Sequence changes in a nanobody against a four-helix bundle protein

The target was a four-helix bundle protein from Cytophagales, possibly a single domain of it: MSKVQRFEDLICWQEARALVKLVYTYSNKGAFTRDFDMKSQIRRASISIMSNITEGFGRGSQKDFKRFLEYSFTSANEVKSICYAAVDVNYWSEGEAKEIQDKSEHVKALTLGLIRHLNRNLSPHS

The starting nanobody, numbered sequentially along its chain, was: QVQLVETGGGLVQPGGSLRLSCTASGFTADDYISTWYRQAPGKQRELVAVIYTSGGRINYTDSVRGRFTISRDNTKNMVYLQMNSLKPEDTAVYYCNVDFFASWGQGTQVTVSS

This is the structural model for those sequences.
């Protein structure tokens, strides 16, 4: 077993990676493929989830790690939000959107759990 | 380093029950998320059940809600998955995780067939 911790070993990163794959798969179908603006926005938001986890992990402090995890949480919310628009304009079925939204919620919960863990290790008063 | 051992899998008929256990070592459990995932051949690993930190909120994927129950014994660092009313589509290797870092064990095979 590996004893060296890497960002690839974070569950939230692994789930974010799976979410990115799902976003690209569903945004590469049908009429969605011709909507450059929405396609670009949801894909950038999904990649940002991964990149912010990686960036925070590479920082030298728990405070910085927490800050970047909060950015990831926000990006996951953006993915979830755009899913509603994709349904409303008939690019996705409710089932396709639900699949992405459920994975986005799980990623958010994993990042929130880690944020809360880091908060217990950060004390604003001594 | 977290080490995980999944047990309790087996071959069962549709409608049957199994109880999976996950023994975890190498960490303190009170802050961590407890999760069961499963992976069928040729498919991505999917969430089955999760106990989130603080407040103990539990969630299940829609296909198992009402049939599976996740629980945790913090004094023994054990996580359980009680699986009732099993269906052929529940056939998979089941994996647990109790850490922020993935430390995948070998998993435990659950096979549901008539």
């Amino acid at each position: 077993m590996s004893k060296v911790q890497r960002f690839e070993d974070l569950i939230c990163w692994q789930e974010a990676r799976a979410l990115v794959k799902l976003v690209y798969t569903y945004s590469n179908k049908g009429a969605f493929t011709r909507d450059f603006d929405m396609k670009s926005q949801i894909r950038r938001a999904s990649i940002s989830i991964m990149s912010n986890i990686t960036e925070g992990f590479g920082r030298g402090s728990q405070k910085d790690f927490k800050r970047f995890l909060e950015y990831s949480f926000t990006s996951a919310n953006e993915v979830k939000s755009i899913c509603y628009a994709a349904v409303d304009v008939n690019y996705w079925s409710e089932g396709e959107a639900k699949e992405i939204q459920d994975k986005s919620e799980h990623v958010k919960a994993l990042t929130l759990g880690l944020i809360r863990h880091l908060n217990r290790n950060l004390s604003p008063h001594s | 380093q977290v080490q995980l051992v999944e047990t309790g899998g087996g071959l069962v008929q549709p409608g049957g029950s199994l109880r999976l256990s996950c023994t975890a070592s190498g960490f303190t459990a009170d802050d961590y998320i407890s999760t069961w995932y499963r992976q069928a051949p040729g498919k991505q690993r999917e969430l089955v059940a999760v106990i989130y930190t603080s407040g103990g909120r539990i969630n299940y994927t829609d296909s198992v809600r009402g049939r599976f129950t996740i629980s945790r014994d913090n004094t023994k660092n054990m996580v359980y998955l009680q699986m009732n009313s099993l269906k052929p589509e529940d056939t998979a290797v089941y994996y647990c995780n109790v850490d922020f870092f993935a430390s995948w064990g070998q998993g435990t095979q659950v096979t549901v067939s008539s």

All structures, and the effect of every mutation, were inferred from a prediction model and its scoring of the interface, not measured.

Round 1 made Ser103Gly in the binder's CDR3, where the serine had no steady contact with the target. The mutation was predicted to destabilize the complex. Glycine made no steady contact either, and nearby binder Phe101 lost its packing against target Gln5, Asp9 and Leu10. A more flexible backbone may have loosened the loop.

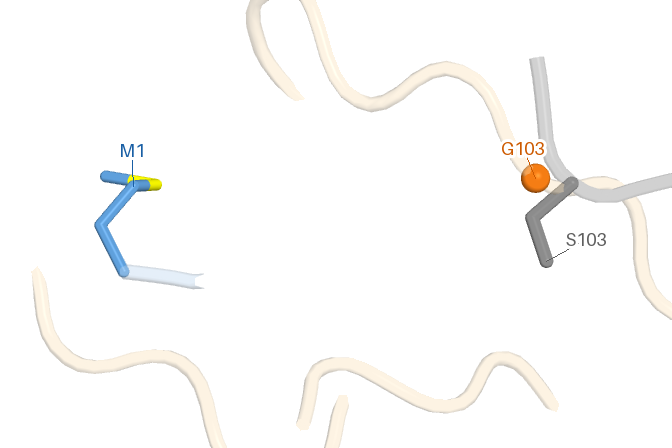
Ser103Gly is shown with target Met1, with the old side chain in gray, the new in orange and the target in blue. These views use one predicted model apiece and draw its polar contacts as dashes; some don't hold up in repeat predictions, and the text doesn't count them.

Round 2 combined Thr53His in CDR2 with Phe100His and Phe101His in CDR3. Thr53 had grazed target Gly113. Phe100 had lain against target Gly113, Leu114 and His117 and shared a backbone hydrogen bond with Ile11, while Phe101 had rested on target Gln5, Asp9, Leu10 and Phe57. Predicted affinity was lower. In a shifted pose, His100 kept most of the old contacts, but His101 met only target Val4 and His53 had no steady partner. Losing the hydrophobic ring at 101 was a plausible cause, though it was not isolated.

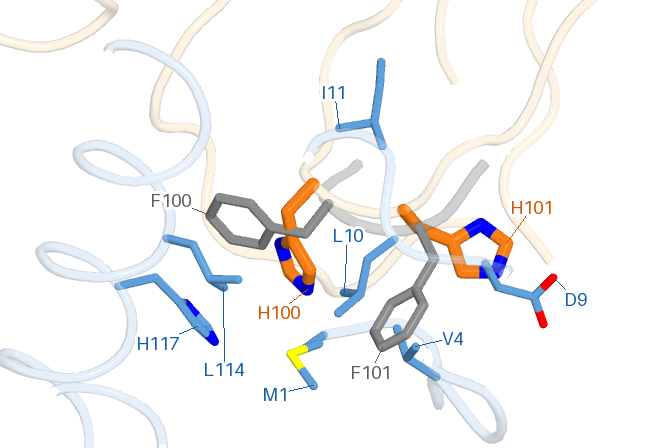
Phe100His and Phe101His are shown with target Val4, Asp9, Leu10, Ile11, Leu114 and His117.

Round 3 introduced Val50Asn in CDR2 and Asn97Tyr and Phe101Thr in CDR3. Val50 had brushed target His106, Asn97 had leaned on target Ile11, and Phe101 had covered the patch around target Leu10 and Phe57. The modelled interaction became far weaker. The binder could not be placed reliably, so no contacts could explain the result.

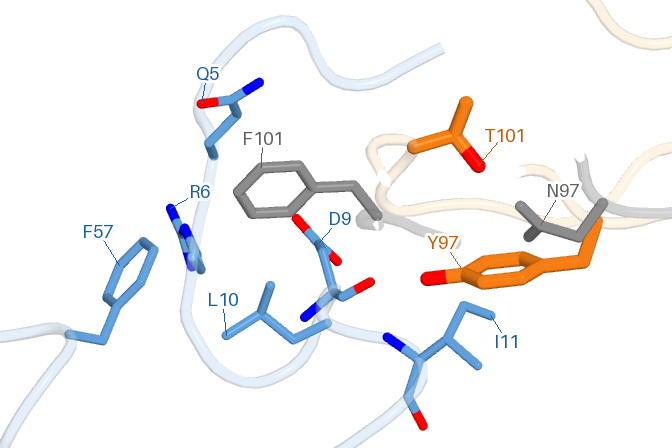
Phe101Thr and Asn97Tyr, laid onto the earlier pose, are shown with target Gln5, Asp9, Leu10, Ile11 and Phe57.

Round 4 tried Ser54Lys, Asn97Gln and Phe100Tyr. Ser54, in CDR2, had lacked a steady partner, whereas Asn97 had touched target Ile11 and Phe100 the target helix bearing Leu114. Together the mutations were predicted to be harmless, but without a gain they were not kept. Lys54 remained free and Gln97 still met Ile11. Tyr100 preserved the ring's packing and added a hydrogen bond to the backbone of target Gly113, perhaps offset by binder Phe101 losing target Gln5 and Asp9.

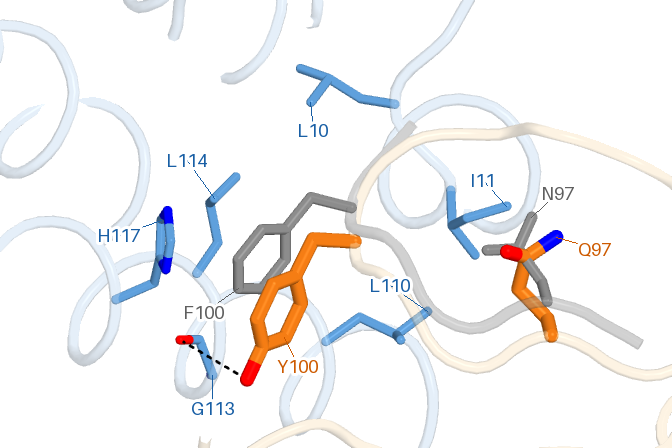
Phe100Tyr and Asn97Gln are shown with target Ile11, Gly113, Leu114 and His117.

Round 5 tested Phe100His alone, replacing the ring that lay on target Gly113, Leu114 and His117. Predicted affinity was about the same, and the starting design remained the current lead. His100 held that packing and the backbone bond to target Ile11, suggesting that a more polar flat ring could serve here. The loss in round 2 therefore probably involved the other two mutations.

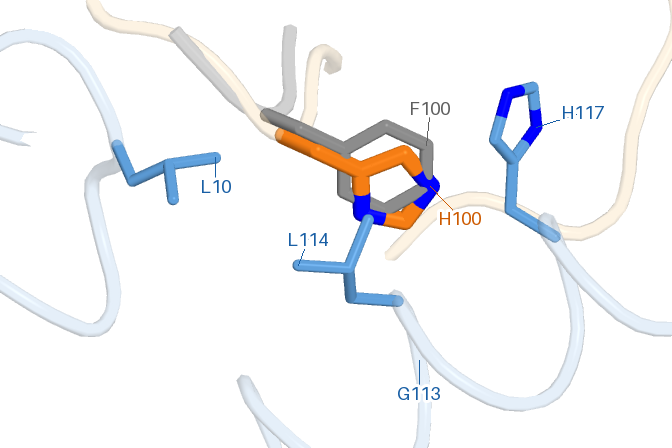
Phe100His is shown with target Leu10, Gly113, Leu114 and His117.

In round 6, Phe100Met exchanged the same helix-facing ring for a flexible chain. The variant was inferior by the score. Met100 reached target Leu114 and His117 but not Gly113, and binder Phe101 lost target Gln5, Asp9 and Phe57. Since histidine had been tolerated, shape seemed to matter more here than hydrophobicity alone.

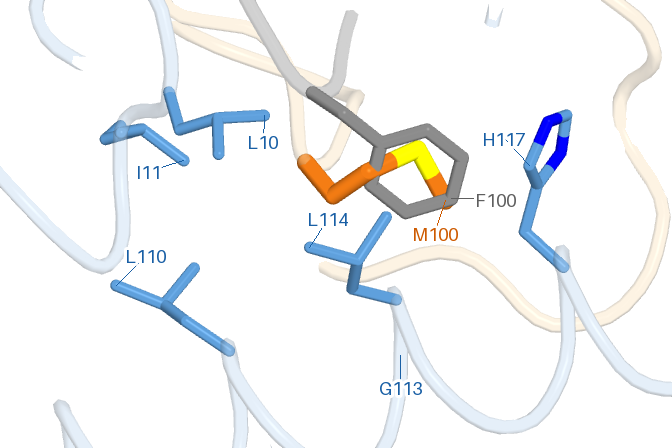
Phe100Met is shown with target Ile11, Gly113, Leu114 and His117.

Round 7 joined Ile33Phe in CDR1 and Tyr52Gly in CDR2 with Phe100Trp. The old side chains had all met one target helix, at Leu110, at Ala109 and around Leu114, respectively. This set was predicted to be harmful. Phe33 still touched Leu110, Trp100 traded target Gly113 for Leu10, and Gly52 had no steady contact. Either crowding by the larger rings or the gap at 52 could have been responsible.

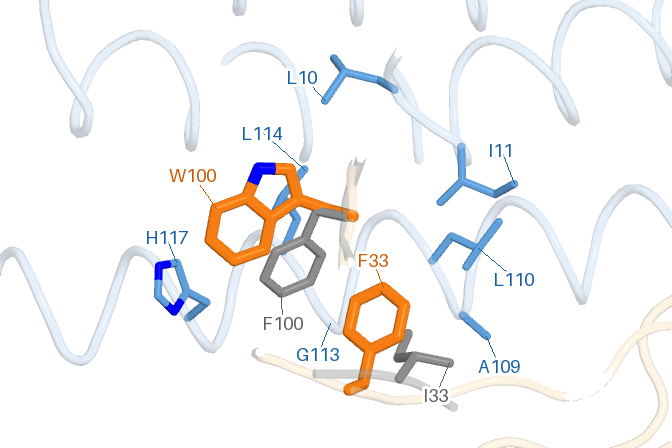
Phe100Trp and Ile33Phe are shown with target Leu10, Ala109, Leu110, Leu114 and His117.

Round 8 made Tyr52His, changing the CDR2 ring that rested on target Ala109. The modelled interaction grew stronger, and this variant became the current lead. His52 only skimmed Ala109, but binder Tyr32 now lay against target Leu110 and Gly113 and hydrogen-bonded to the Leu110 backbone. The smaller ring may have let CDR1 settle onto the helix, outweighing losses such as the bond between binder Arg45 and target Gln14.

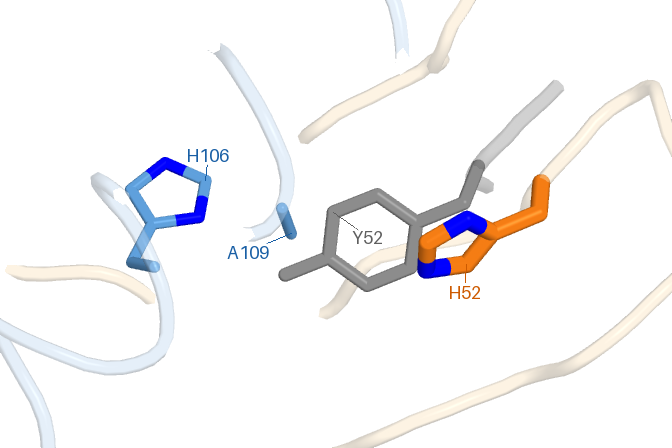
Tyr52His is shown with target His106 and Ala109.

Round 9 added Ile33Val, Ser54Glu and Phe100Val to that lead. Ile33 had contacted target Ala109 and Leu110, Ser54 had just reached target Arg116, and the Phe100 ring had covered target Leu114 and His117. Predicted affinity was much lower. No dependable pose emerged, so any explanation was tentative, but shrinking two hydrophobic side chains may have removed too much packing.

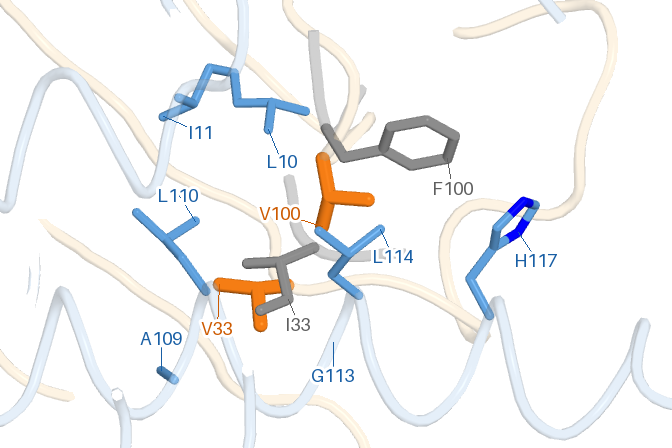
Phe100Val and Ile33Val are shown with target Ala109, Leu110, Leu114 and His117.

Round 10 brought together Asp31Gly, Ser54Asp and Phe101Asn. Asp31, in CDR1, had formed a hydrogen bond with target His117 and a salt bridge with Arg120. Ser54 had grazed target Arg116, and Phe101 had sat on target Asp9, Leu10 and Phe57. The combination was predicted to destabilize the complex greatly. The pose moved, leaving Gly31 and Asn101 with only glancing contacts and Asp54 with no steady one. Removing a charge pair and an aromatic anchor together probably cost too much.

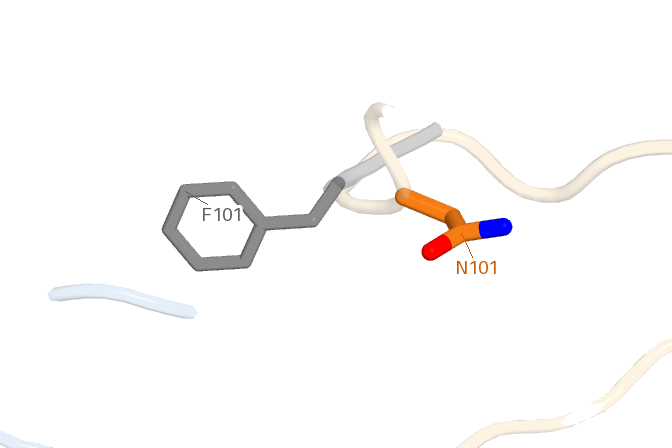
Phe101Asn is shown with the old binder laid onto the new pose and no target residue near enough to draw.

Round 11 made Asp31Ile, Arg57Glu and Phe101Trp. Asp31 had held target His117 and Arg120, Arg57 in CDR2 had stood near the like charge of target Arg116, and Phe101 had occupied the target's Leu10 patch. By the score, the result was far inferior. Neither Ile31 nor Glu57 found a steady partner, so reversing the charge produced no salt bridge, and Trp101 merely brushed target Ile11. The losses at 31 and 101 were again likely causes, though they could not be separated.

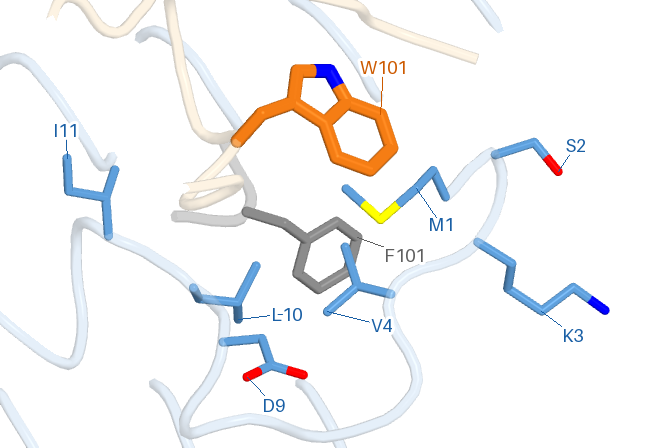
Phe101Trp is shown with target Val4, Asp9, Leu10 and Ile11.

Round 12 combined Ser54Glu with Asp99Gly and Ala102Ser in CDR3. Ser54 and Asp99 had lightly touched target Arg116 and Ile11, respectively, while Ala102 had leaned on Ile11 and shared a backbone hydrogen bond with target Asp9. The mutations were predicted to stabilize the complex, and all three joined Tyr52His in the current lead. In a shifted pose, Glu54 formed a salt bridge with target Arg120 and bonded through its backbone to Arg116. Ser102 kept the backbone pairing and added hydrogen bonds to target Gln14 and the Asp9 backbone, while Gly99 still only grazed Ile11. The new polar contacts plausibly helped, but no single mutation could be credited, and Glu54 had also been part of the large loss in round 9.

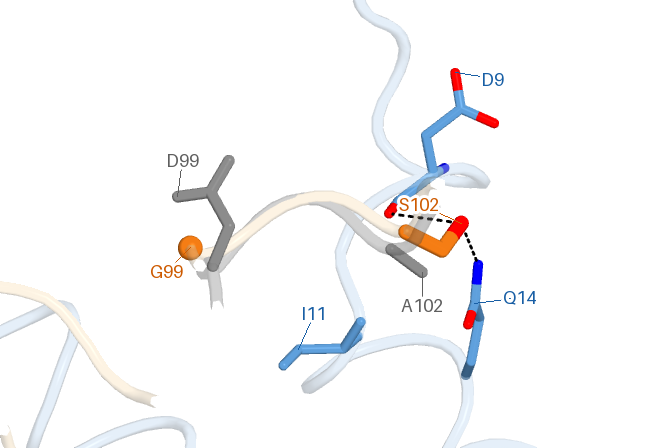
Ala102Ser and Asp99Gly are shown with target Asp9, Ile11 and Gln14.

Round 13 placed Gly55Asp in CDR2, where the glycine had scarcely met target Arg116. The modelled interaction was essentially unchanged, and the mutation was not carried forward. Asp55 formed a salt bridge with Arg116, but binder Asp31 lost its packing and a hydrogen bond with target His117. The gain and the losses may have cancelled.

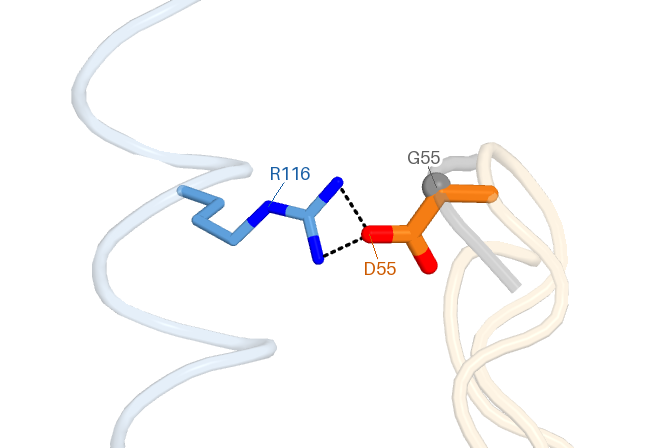
Gly55Asp is shown with target Arg116.

In round 14, Asp31Glu lengthened the CDR1 acid that engaged target His117 and Arg120. This was predicted to be very harmful. Glu31 had no steady contact despite keeping the charge, and binder Ile33, Leu47 and Val50 lost their packing on target Ile11, Glu15 and Leu110, respectively. The site apparently depended on the short reach of aspartate.

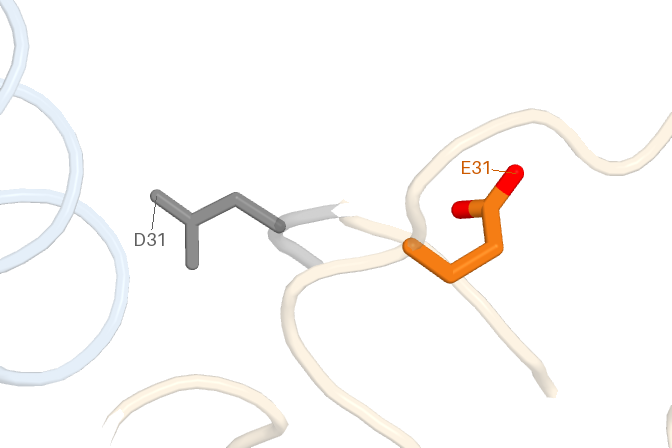
Asp31Glu is shown with the old binder laid onto the new pose and no target residue within drawing range.

Round 15 tried Arg57Lys, Phe100Val and Phe101Tyr. In the current lead, Arg57 had formed a salt bridge with target Glu105 and lain against Leu112, while the two rings had covered their target patches around Leu114 and Leu10. Predicted affinity was lower. Tyr101 retained the old contacts, but Lys57 had no steady partner, Val100 lost target Gly113, and binder Asp31 lost its salt bridge. The contacts pointed toward 57 and 100, without isolating either.

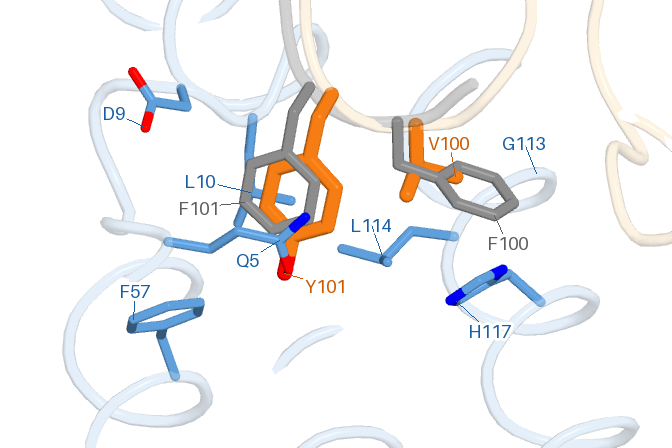
Phe101Tyr and Phe100Val are shown with target Leu10, Phe57, Gly113, Leu114 and His117.

Round 16 made Asp31Tyr, putting an aromatic ring in place of the acid paired with target His117 and Arg120. The modelled interaction weakened sharply. The pose shifted, Tyr31 found no steady partner, and binder Ile33, Leu47 and Val50 lost the same packing as in round 14. Both results suggested that aspartate here helped to orient the whole binder.

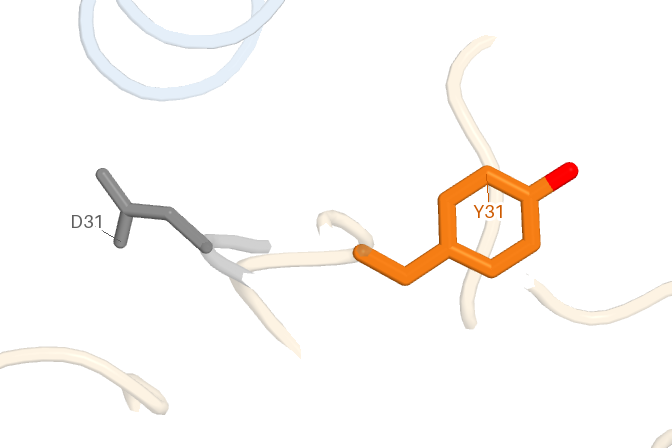
Asp31Tyr is shown with the old binder laid onto the new pose and no target residue close enough to appear.

The best design came from round 12 and carried Tyr52His, Ser54Glu, Asp99Gly and Ala102Ser. It was far superior to the start by the score, with a confidently predicted interface. Its sequence was: QVQLVETGGGLVQPGGSLRLSCTASGFTADDYISTWYRQAPGKQRELVAVIHTEGGRINYTDSVRGRFTISRDNTKNMVYLQMNSLKPEDTAVYYCNVGFFSSWGQGTQVTVSS

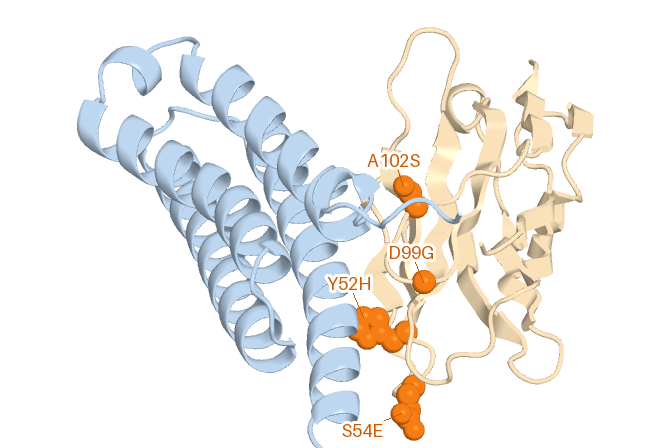
The final complex is shown with the target in pale blue, the binder in pale orange and the mutated side chains as orange spheres.

Overall, the predictions favored a binder anchored by both CDR1 and CDR3. Position 31 called for aspartate against target His117 and Arg120. Position 100 suited a flat ring on target Gly113, Leu114 and His117, with histidine tolerated alone and tyrosine in combination. Phenylalanine at 101 covered target Leu10 and Phe57, and every variant replacing it fared worse, although each carried other mutations too. The backbone at 100 and 102 paired with target Ile11 and Asp9.

Around these anchors, the predictions favored histidine at 52, which ended up bonded to target Arg116 and the Ala109 backbone, and binder Glu54, Gly99 and Ser102 as a set. Hydrophobic binder residues Ile33, Leu47 and Val50 gathered on target Leu110, and binder Arg57 paired with target Glu105. The changes to avoid were a longer or bulkier residue at 31, methionine at 100, glycine at 103 and, less certainly, valine at 100 or lysine at 57. An added salt bridge or hydrogen bond brought no predicted gain in the variants where an existing anchor loosened alongside it.